# Nanobody swaps against a bacterial DNA-binding response regulator

Target, a bacterial DNA-binding response regulator or one domain of it: MEKQEESRLLTVLSDRELEVLRQVALGFTSREISEKLALSPKTVDTYRQRAMEKLGLSHRSDLIRFALRAGLLENDA

Starting nanobody (VHH): QVQLQESGGGLVQAGGSLRLSCAASGSTSSIIDMGWYRQAPGKQREFVAISDDRMIVYAGSVKGRFTISRDNAKNTVYLQMNSLEPEDTAVYYCNVEVNDEEYWGQGTQVTVSA

Predicted complex (target, then binder):
Amino acid sequence: MEKQEESRLLTVLSDRELEVLRQVALGFTSREISEKLALSPKTVDTYRQRAMEKLGLSHRSDLIRFALRAGLLENDA
Amino acid sequence: QVQLQESGGGLVQAGGSLRLSCAASGSTSSIIDMGWYRQAPGKQREFVAISDDRMIVYAGSVKGRFTISRDNAKNTVYLQMNSLEPEDTAVYYCNVEVNDEEYWGQGTQVTVSA
């Protein structure tokens, strides 16, 4: 199933790549993410690009779909 | 440089409908995708819907109630919102990607009363 496959693919990401990817999918800008994670916006962009490359994704619509299917956008309250 | 103008927000009773529009102007020749996010007071911004040439993606909380569509000739994206609930109350933001840059509108308020 695609959800199981996508959850397995999350294991190839570093902790920072995963957190940045989740924040991007939740709609945060690089500036907002940089403040939240104490990183520069350029560093955030680097993690985003690395995560995209590792997952074989090329467009942010693919990233958002991936995050939804992987359960990254579920409420974590 | 791209400018975005949202419209169509307002006050509506629960169960009602609204249609949001977002027109892009300026250097729009390479728009890749257009979409919607929303932010309620005191909450984080959340994804609502996005459309590109190949796919449409909806957040689970709006799937089945909201419909995104695009008019590429007008560089305009729409969000048809049906069966509105008080939890849909938020400022709705249009977002587009052009030439590897994201552009945001100023937002339009949607308020759903019980």
């Amino acid at each position: 199933m695609e959800k199981q496959e996508e959850s397995r693919l999350l294991t190839v990401l570093s902790d920072r790549e995963l957190e940045v990817l989740r924040q991007v999918a939740l709609g945060f800008t690089s500036r907002e993410i940089s403040e939240k994670l104490a990183l520069s916006p350029k560093t955030v962009d680097t993690y985003r690009q690395r995560a995209m490359e590792k997952l074989g994704l090329s467009h942010r619509s693919d990233l958002i779909r991936f995050a939804l299917r992987a359960g990254l956008l579920e409420n974590d309250a | 440089q791209v400018q975005l103008q949202e419209s169509g927000g307002g006050l509506v009773q629960a169960g009602g409908s609204l249609r949001l529009s977002c027109a892009a102007s300026g250097s729009t020749s390479s728009i890749i995708d257009m979409g919607w996010y929303r932010q309620a007071p005191g909450k984080q911004r959340e994804f609502v819907a996005i459309s590109d040439d190949r796919m449409i993606v909806y957040a689970g909380s709006v799937k089945g109630r909201f419909t995104i569509s695009r008019d590429n000739a007008k560089n305009t994206v729409y969000l048809q919102m049906n069966s509105l609930e008080p939890e849909d109350t938020a400022v709705y933001y249009c977002n587009v990607e052009v030439n590897d840059e994201e552009y945001w509108g100023q937002g339009t308020q949607v308020t759903v009363s019980a």

The target site combines the helical residues R60, S61, D62, I64, R65 and L68 with R48 and a patch around L26, G27 and E32. The binder's D33, E97 and E102 form salt bridges with target R60 or R48, and its CDR2 lies along target S61 to R65. In the binder framework, Y37 and F47 cover mostly nonpolar surface, while R45 pairs with target E32.

Numbering is sequential along each chain and follows no antibody scheme. All structures and binding effects here are predicted by computation, and none is measured at the bench. Each round makes swaps in the reference, the best design so far, which is initially the starting nanobody.

## CDR3 and CDR2 along the target helix

Round 1 makes the CDR3 swap V96D, and the variant is predicted to bind more weakly. Valine only grazes target R60. Aspartate might seem a natural partner for that arginine, but the variant has no reliable pose, so the contacts cannot explain the loss.

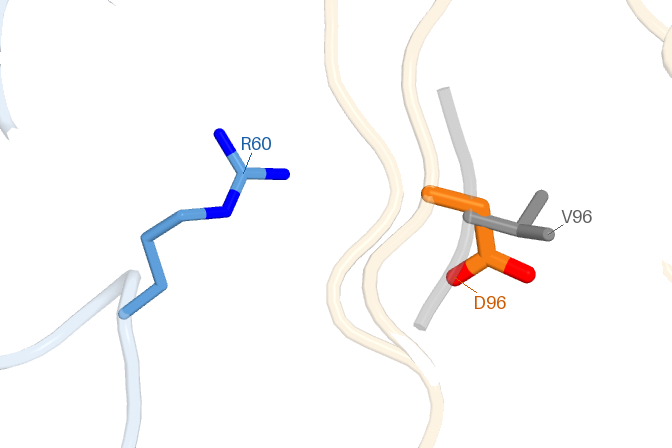
V96D near target R60, with the old side chain gray, the new one orange and the target residue blue. Each close-up shows one of several predicted models, with close polar atoms joined by dashes; only those that persist from model to model count as bonds in the text.

Round 2 combines D33M in CDR1 with I50V and M55P in CDR2. The predicted effect is negative. M33 rests against target S61, giving up the salt bridge to R60, and binder E97 loses its bridge too. V50 retains little of isoleucine's packing on target S61 and I64, while P55 trades side-chain packing for a backbone hydrogen bond to target R65. These losses apparently outweigh gains such as a bridge from binder D52 to R65.

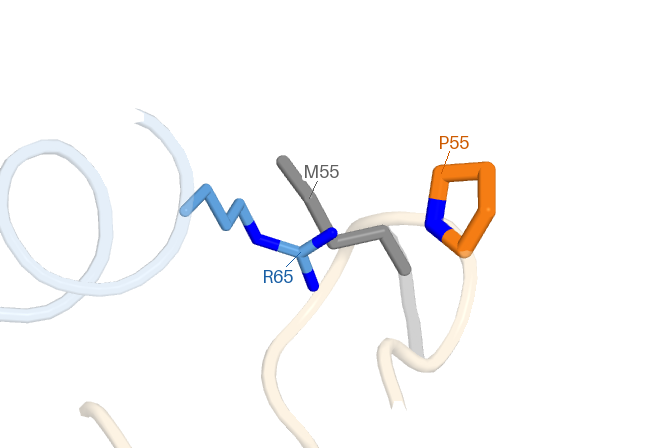
M55P beside target R65, with the old binder laid onto the new pose.

In round 3, D33S, I50V, V57H and E97D together have a strongly negative predicted effect. The swaps alter both acids paired with target R60, shorten the side chain against target I64, and put a polar ring where valine meets target R65. The variant cannot be placed with confidence, and no single swap can be blamed.

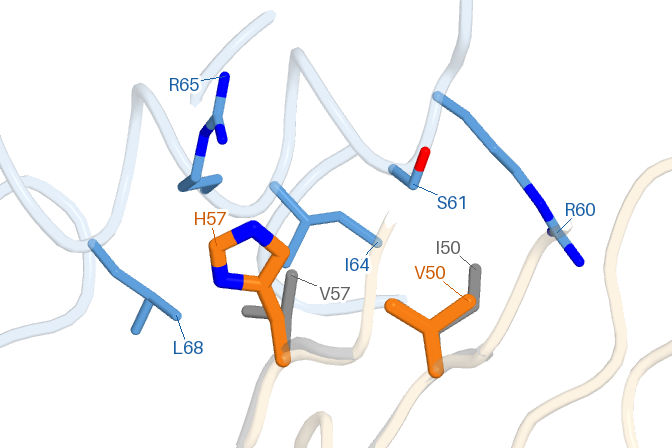
V57H and I50V laid onto the earlier pose, with target R60, S61, I64, R65 and L68.

Round 4 tries I50S, N95Q, V96E and E97Q, giving a design predicted to bind much more weakly. In the reference, binder N95 hydrogen-bonds to target R60 and E97 pairs with its charge. Neutralizing E97 and removing the hydrophobic bulk of I50 are plausible costs, though no dependable pose emerges to check them against.

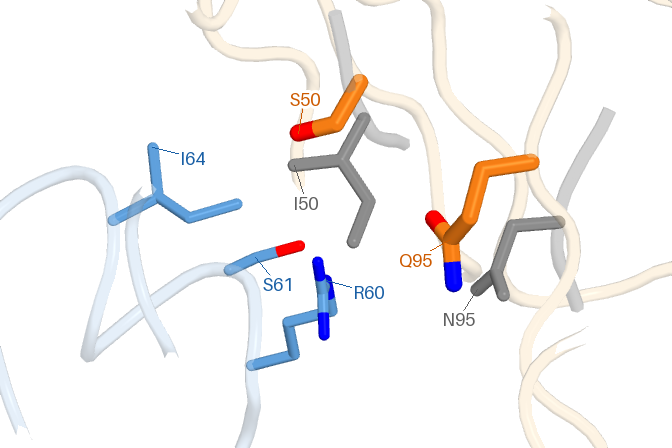
I50S and N95Q with target R60, S61 and I64.

Round 5, Y58Q in CDR2, leaves predicted binding about the same. Tyrosine and glutamine both just brush target L68, suggesting that the ring contributes little. The starting design remains the reference.

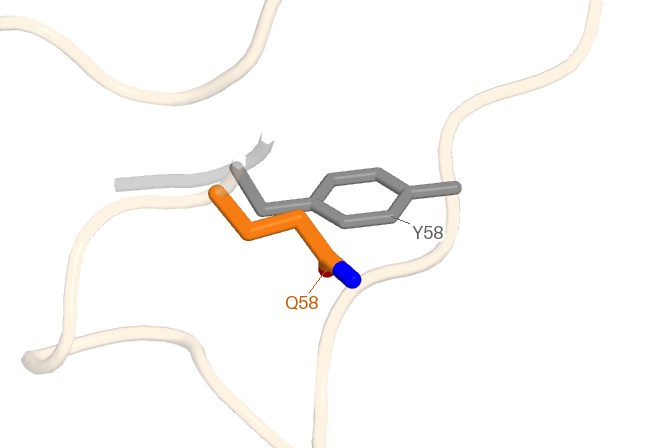
Y58Q, with no target residue close enough to be drawn.

## CDR1 and CDR3 around target R48, H59 and R60

Round 6 brings D33F, Y58I, V96M and E102D, and the predicted effect is strongly negative. Phenylalanine cannot reproduce the salt bridge from D33 to target R60, and the acid paired with target R48 becomes shorter. With the variant's placement uncertain, the cause stays open.

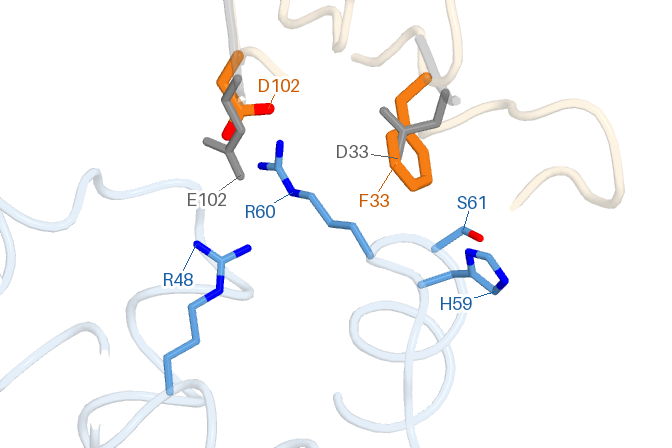
D33F and E102D with target R48, H59, R60 and S61.

With I32T, D100N and E102D, the round 7 design is predicted to bind more tightly and becomes the reference. Binder D102 bridges both target R48 and R60, where glutamate paired only with R48. T32 settles against target H59, and the neutral N100 comes into light contact with the target loop at S58 and H59.

Binder D33 and E97 lose their salt bridges to target R60, and D33 instead hydrogen-bonds to the backbone of target R60 and S61. This rearranged polar network may explain the gain, but no swap is isolated.

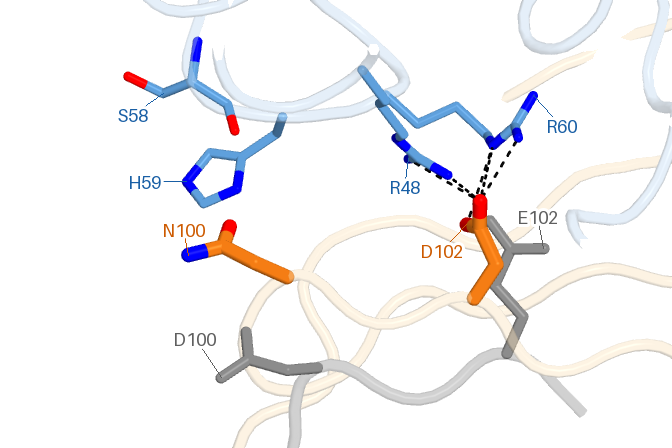
E102D and D100N with target R48, S58, H59 and R60.

Round 8 tests M55Q in CDR2, with an essentially neutral predicted effect. Methionine lies against target S61 and R65. Glutamine keeps the R65 packing and adds a hydrogen bond there, but loses S61. The trade seems even, and M55 stays.

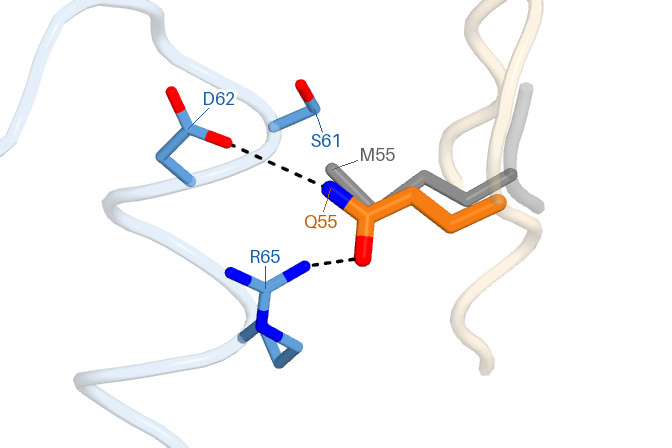
M55Q with target S61, D62 and R65.

Round 9 makes T32M, D33S, N100Y and D102E, and this variant is predicted to bind much more weakly. M32 still meets target H59, Y100 remains peripheral, and E102 bridges both target R48 and R60. However, S33 lacks aspartate's hydrogen bonds to the target backbone, and binder E97 loses its hold on target H59 and the R60 backbone. Salt bridges alone appear insufficient to make up for those losses.

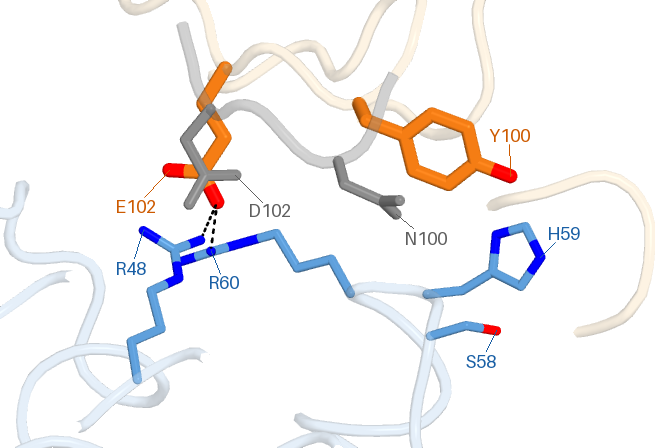
D102E and N100Y with target R48, S58, H59 and R60.

## The CDRs from target H59 to R65

Round 10 is the single swap M55T. Its predicted effect is positive, and T55 enters the reference. Threonine replaces methionine's packing with a hydrogen bond to target R65. Binder D52 also gains a salt bridge to that arginine, and N100 a hydrogen bond to target H59. Since glutamine bonded to R65 without benefit, the advantage may lie in a shorter side chain letting its neighbours engage.

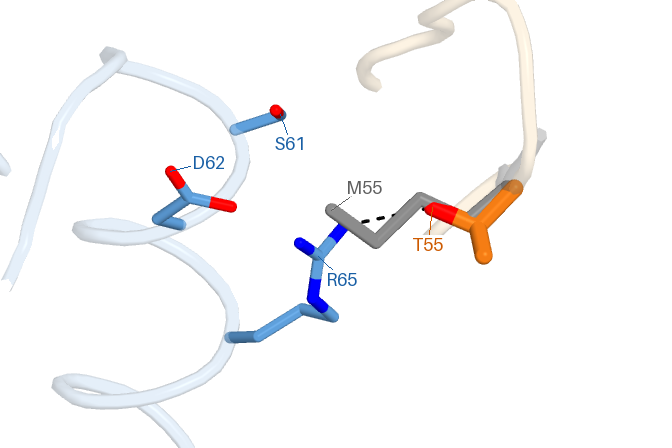
M55T with target S61, D62 and R65.

For round 11, T32P, D33N, I50A and D52I yield a design predicted to bind far more weakly. Isoleucine can supply neither the hydrogen bond from D52 to target S61 nor its bridge to target R65. The swaps also neutralize D33 and trim away much of I50. Any of these could matter, and no trustworthy pose is available.

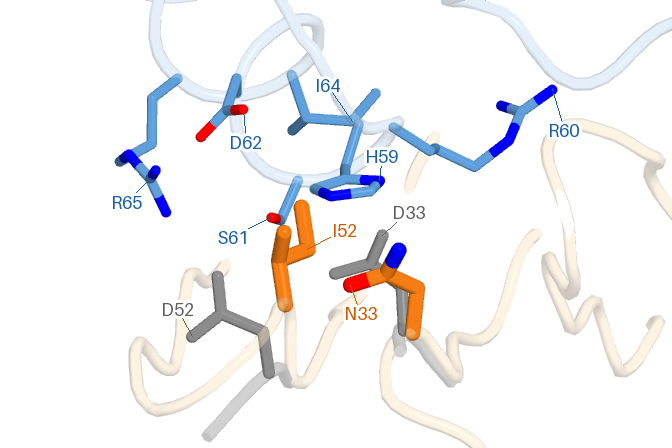
D52I and D33N laid onto the earlier pose, with target H59, R60, S61, D62, I64 and R65.

E97D alone, in round 12, has a strongly negative predicted effect. Glutamate lies against target H59 and hydrogen-bonds to the R60 backbone, whereas aspartate only skims target R48 and R60. Binder Q44, R45 and V57 lose packing as well. With these neighbours, the shorter acid seems unable to reach its backbone partner, and E97 is kept.

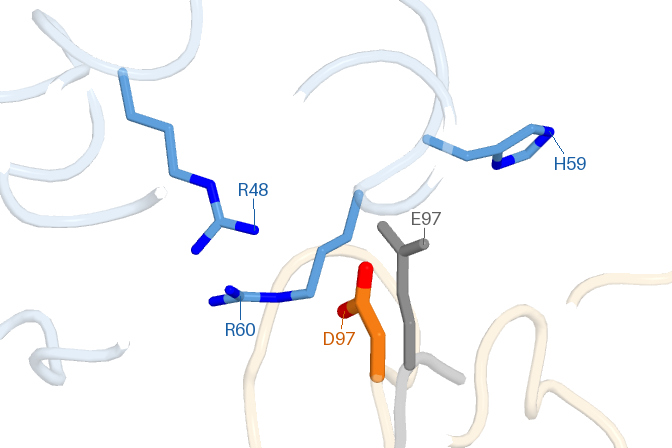
E97D with target R48, H59 and R60.

Round 13 isolates D33T, and the nanobody is predicted to bind much more weakly. D33 hydrogen-bonds to target S61 and the R60 backbone. Threonine's branched side chain may fit this spot poorly, although the variant's pose is too uncertain to show it.

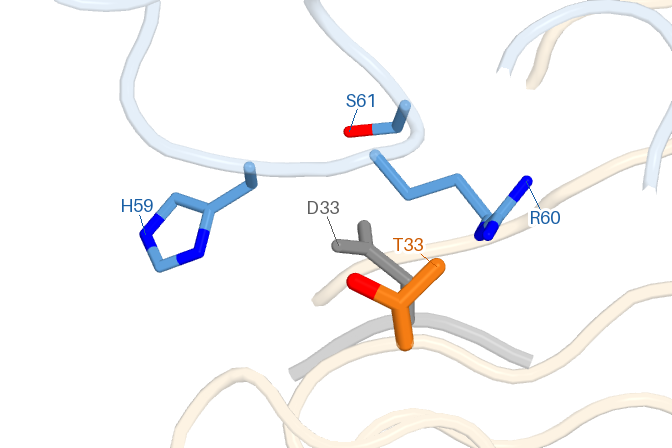
D33T with target H59, R60 and S61.

Round 14 combines T32S, D33S, I56P and E97D. The design is predicted to bind more tightly, and all four swaps pass into the reference. S32 packs against target H59, while S33 keeps only faint contact with target R60 and S61. D97 now makes the hydrogen bond to the R60 backbone that it missed in round 12.

P56 has no lasting target contact, but nearby binder R54 gains packing on target R65, and T55 now bonds to R65 through its backbone. Binder N100 adds a hydrogen bond to the backbone of target S58. Smaller CDR1 residues may let D97 approach, and proline may reshape CDR2, but their contributions cannot be separated.

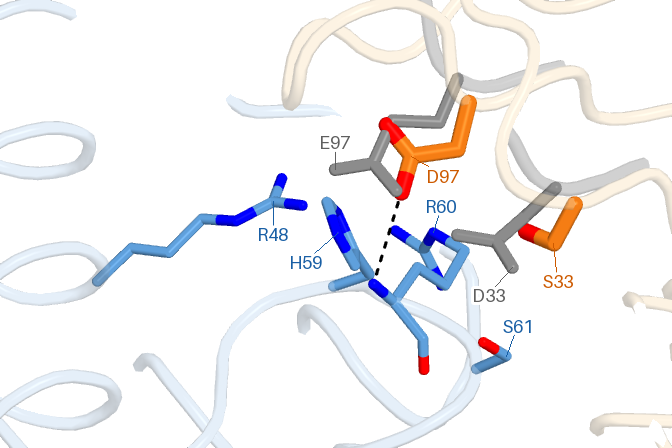
E97D and D33S with target R48, H59, R60 and S61.

## Around target S61 and the adjoining loop

The predicted effect of round 15, with I50V, D52N and N95R, is strongly negative. Valine shortens a side chain that spans target R60, S61 and I64, and asparagine removes the charge paired with target R65. R95 could also repel target R60. These remain inferences, because the variant finds no convincing pose.

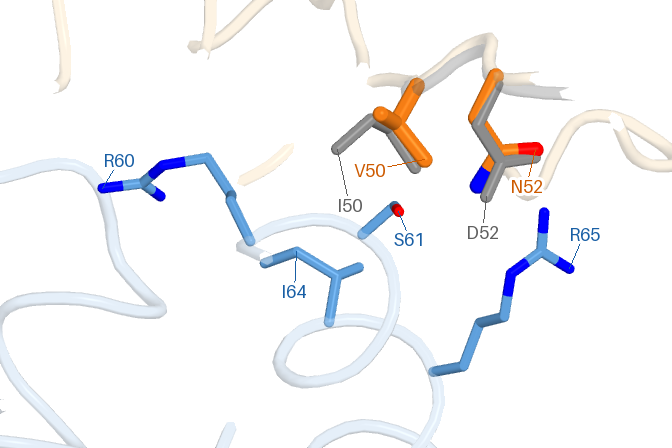
I50V and D52N laid onto the earlier pose, with target R60, S61, I64 and R65.

Round 16 introduces S32Y, I50D, D52Y and D102Y, and the result is predicted to bind far more weakly. Y32 and Y52 hydrogen-bond to target D62, and Y102 leans on target R60. Yet the salt bridges from binder positions 52 and 102 are gone, and D50 hardly reaches target S61. The new contacts seem a poor exchange for charge pairing and hydrophobic packing.

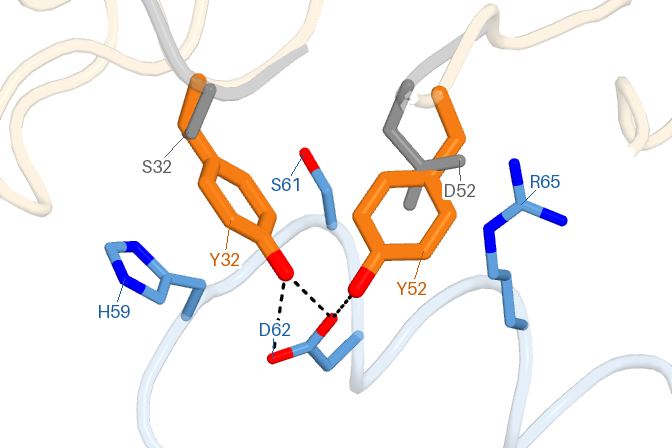
D52Y and S32Y with target H59, S61, D62 and R65, the old binder laid onto the new pose.

N100S, in round 17, makes no appreciable difference to predicted binding. Serine preserves asparagine's hydrogen bonds to target H59 and the S58 backbone, so either small polar residue appears to serve. The reference keeps N100.

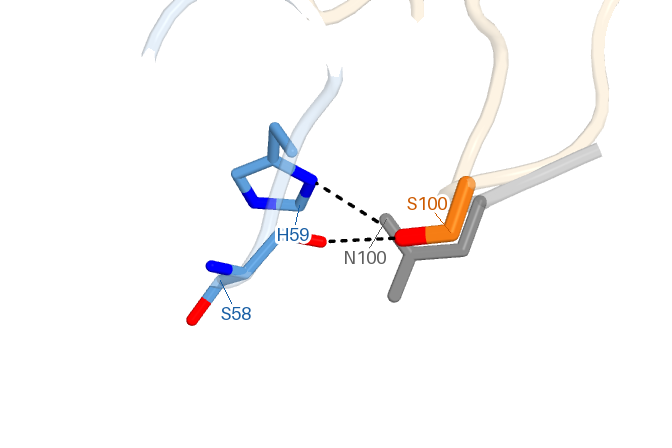
N100S with target S58 and H59.

In round 18, D52L is predicted to make the nanobody bind much more weakly. Leucine resembles aspartate in shape but can neither hydrogen-bond to target S61 nor pair with target R65. No reliable pose results, but the isolated swap suggests that this polar chemistry matters.

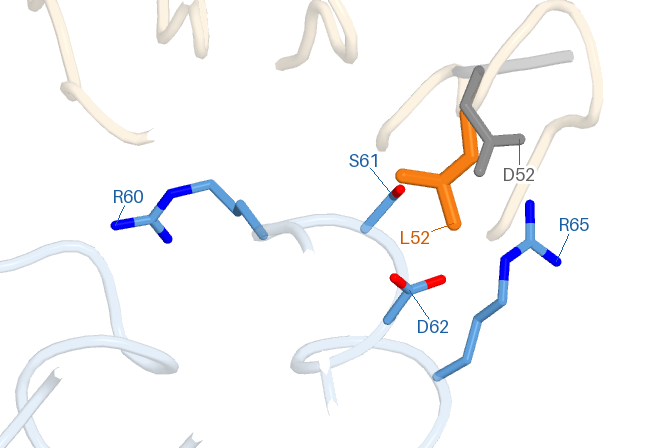
D52L laid onto the earlier pose, with target R60, S61, D62 and R65.

Round 19 tests S33F, with a strongly negative predicted effect. The ring presses against target R60 and S61, which serine only grazes. Despite new hydrogen bonds elsewhere, binder S32, Y37 and Q44 lose their packing on target H59, R60 and L26 respectively. The added bulk probably shifts the nanobody's seating.

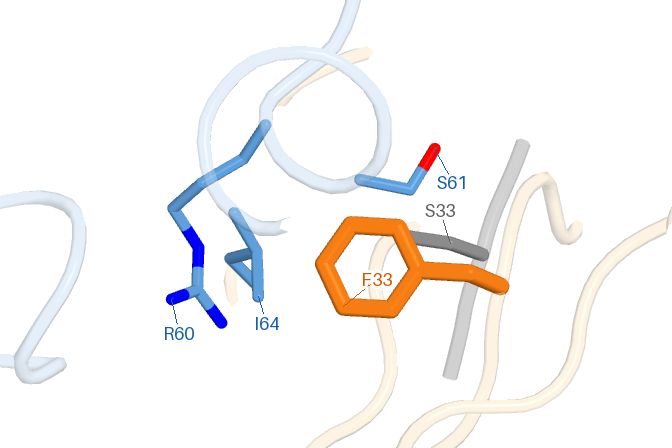
S33F with target R60, S61 and I64.

## The whole interface

The best design overall is the round 14 reference, predicted to bind much more tightly than the start. Its net changes are I32S, D33S, M55T, I56P, E97D, D100N and E102D.

Final nanobody: QVQLQESGGGLVQAGGSLRLSCAASGSTSSISSMGWYRQAPGKQREFVAISDDRTPVYAGSVKGRFTISRDNAKNTVYLQMNSLEPEDTAVYYCNVDVNNEDYWGQGTQVTVSA

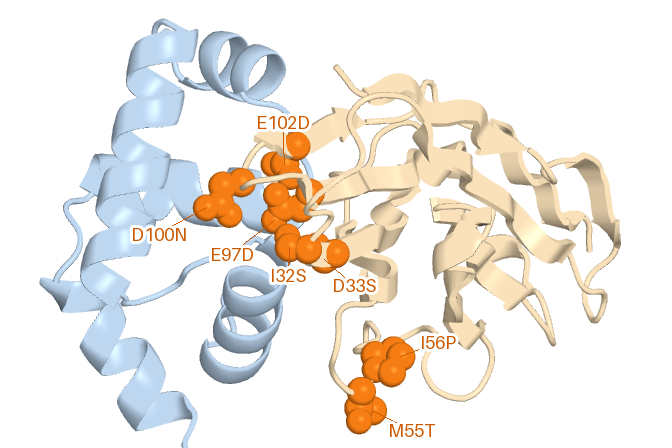
The final complex, with the target pale blue, the binder pale orange and side chains that differ from the start as orange spheres.

The predictions favor well-placed acids against this target's arginines. Binder D102 bridges target R48 and R60, D52 engages target S61 and R65, and the acid at binder position 97 bonds to the R60 backbone. The preferred length at 97 depends on context: aspartate is favored only in the company of S32, S33 and P56.

The favored designs also keep hydrophobic I50 and F47 against target I64, although I50 is never swapped alone. The unvaried framework residues Y37, Q44, R45 and W104 cover the target from L26 to T29, with R45 bridging to target E32. Small polar side chains suit the surrounding binder positions: serine at 32, threonine at 55, and asparagine or serine at 100.

The predictions disfavor a hydrophobic residue at binder position 52 and phenylalanine or threonine at 33. They also weigh against combinations that shrink I50, remove the acids facing the target's arginines, or leave the backbone of target R60 without a hydrogen-bond partner.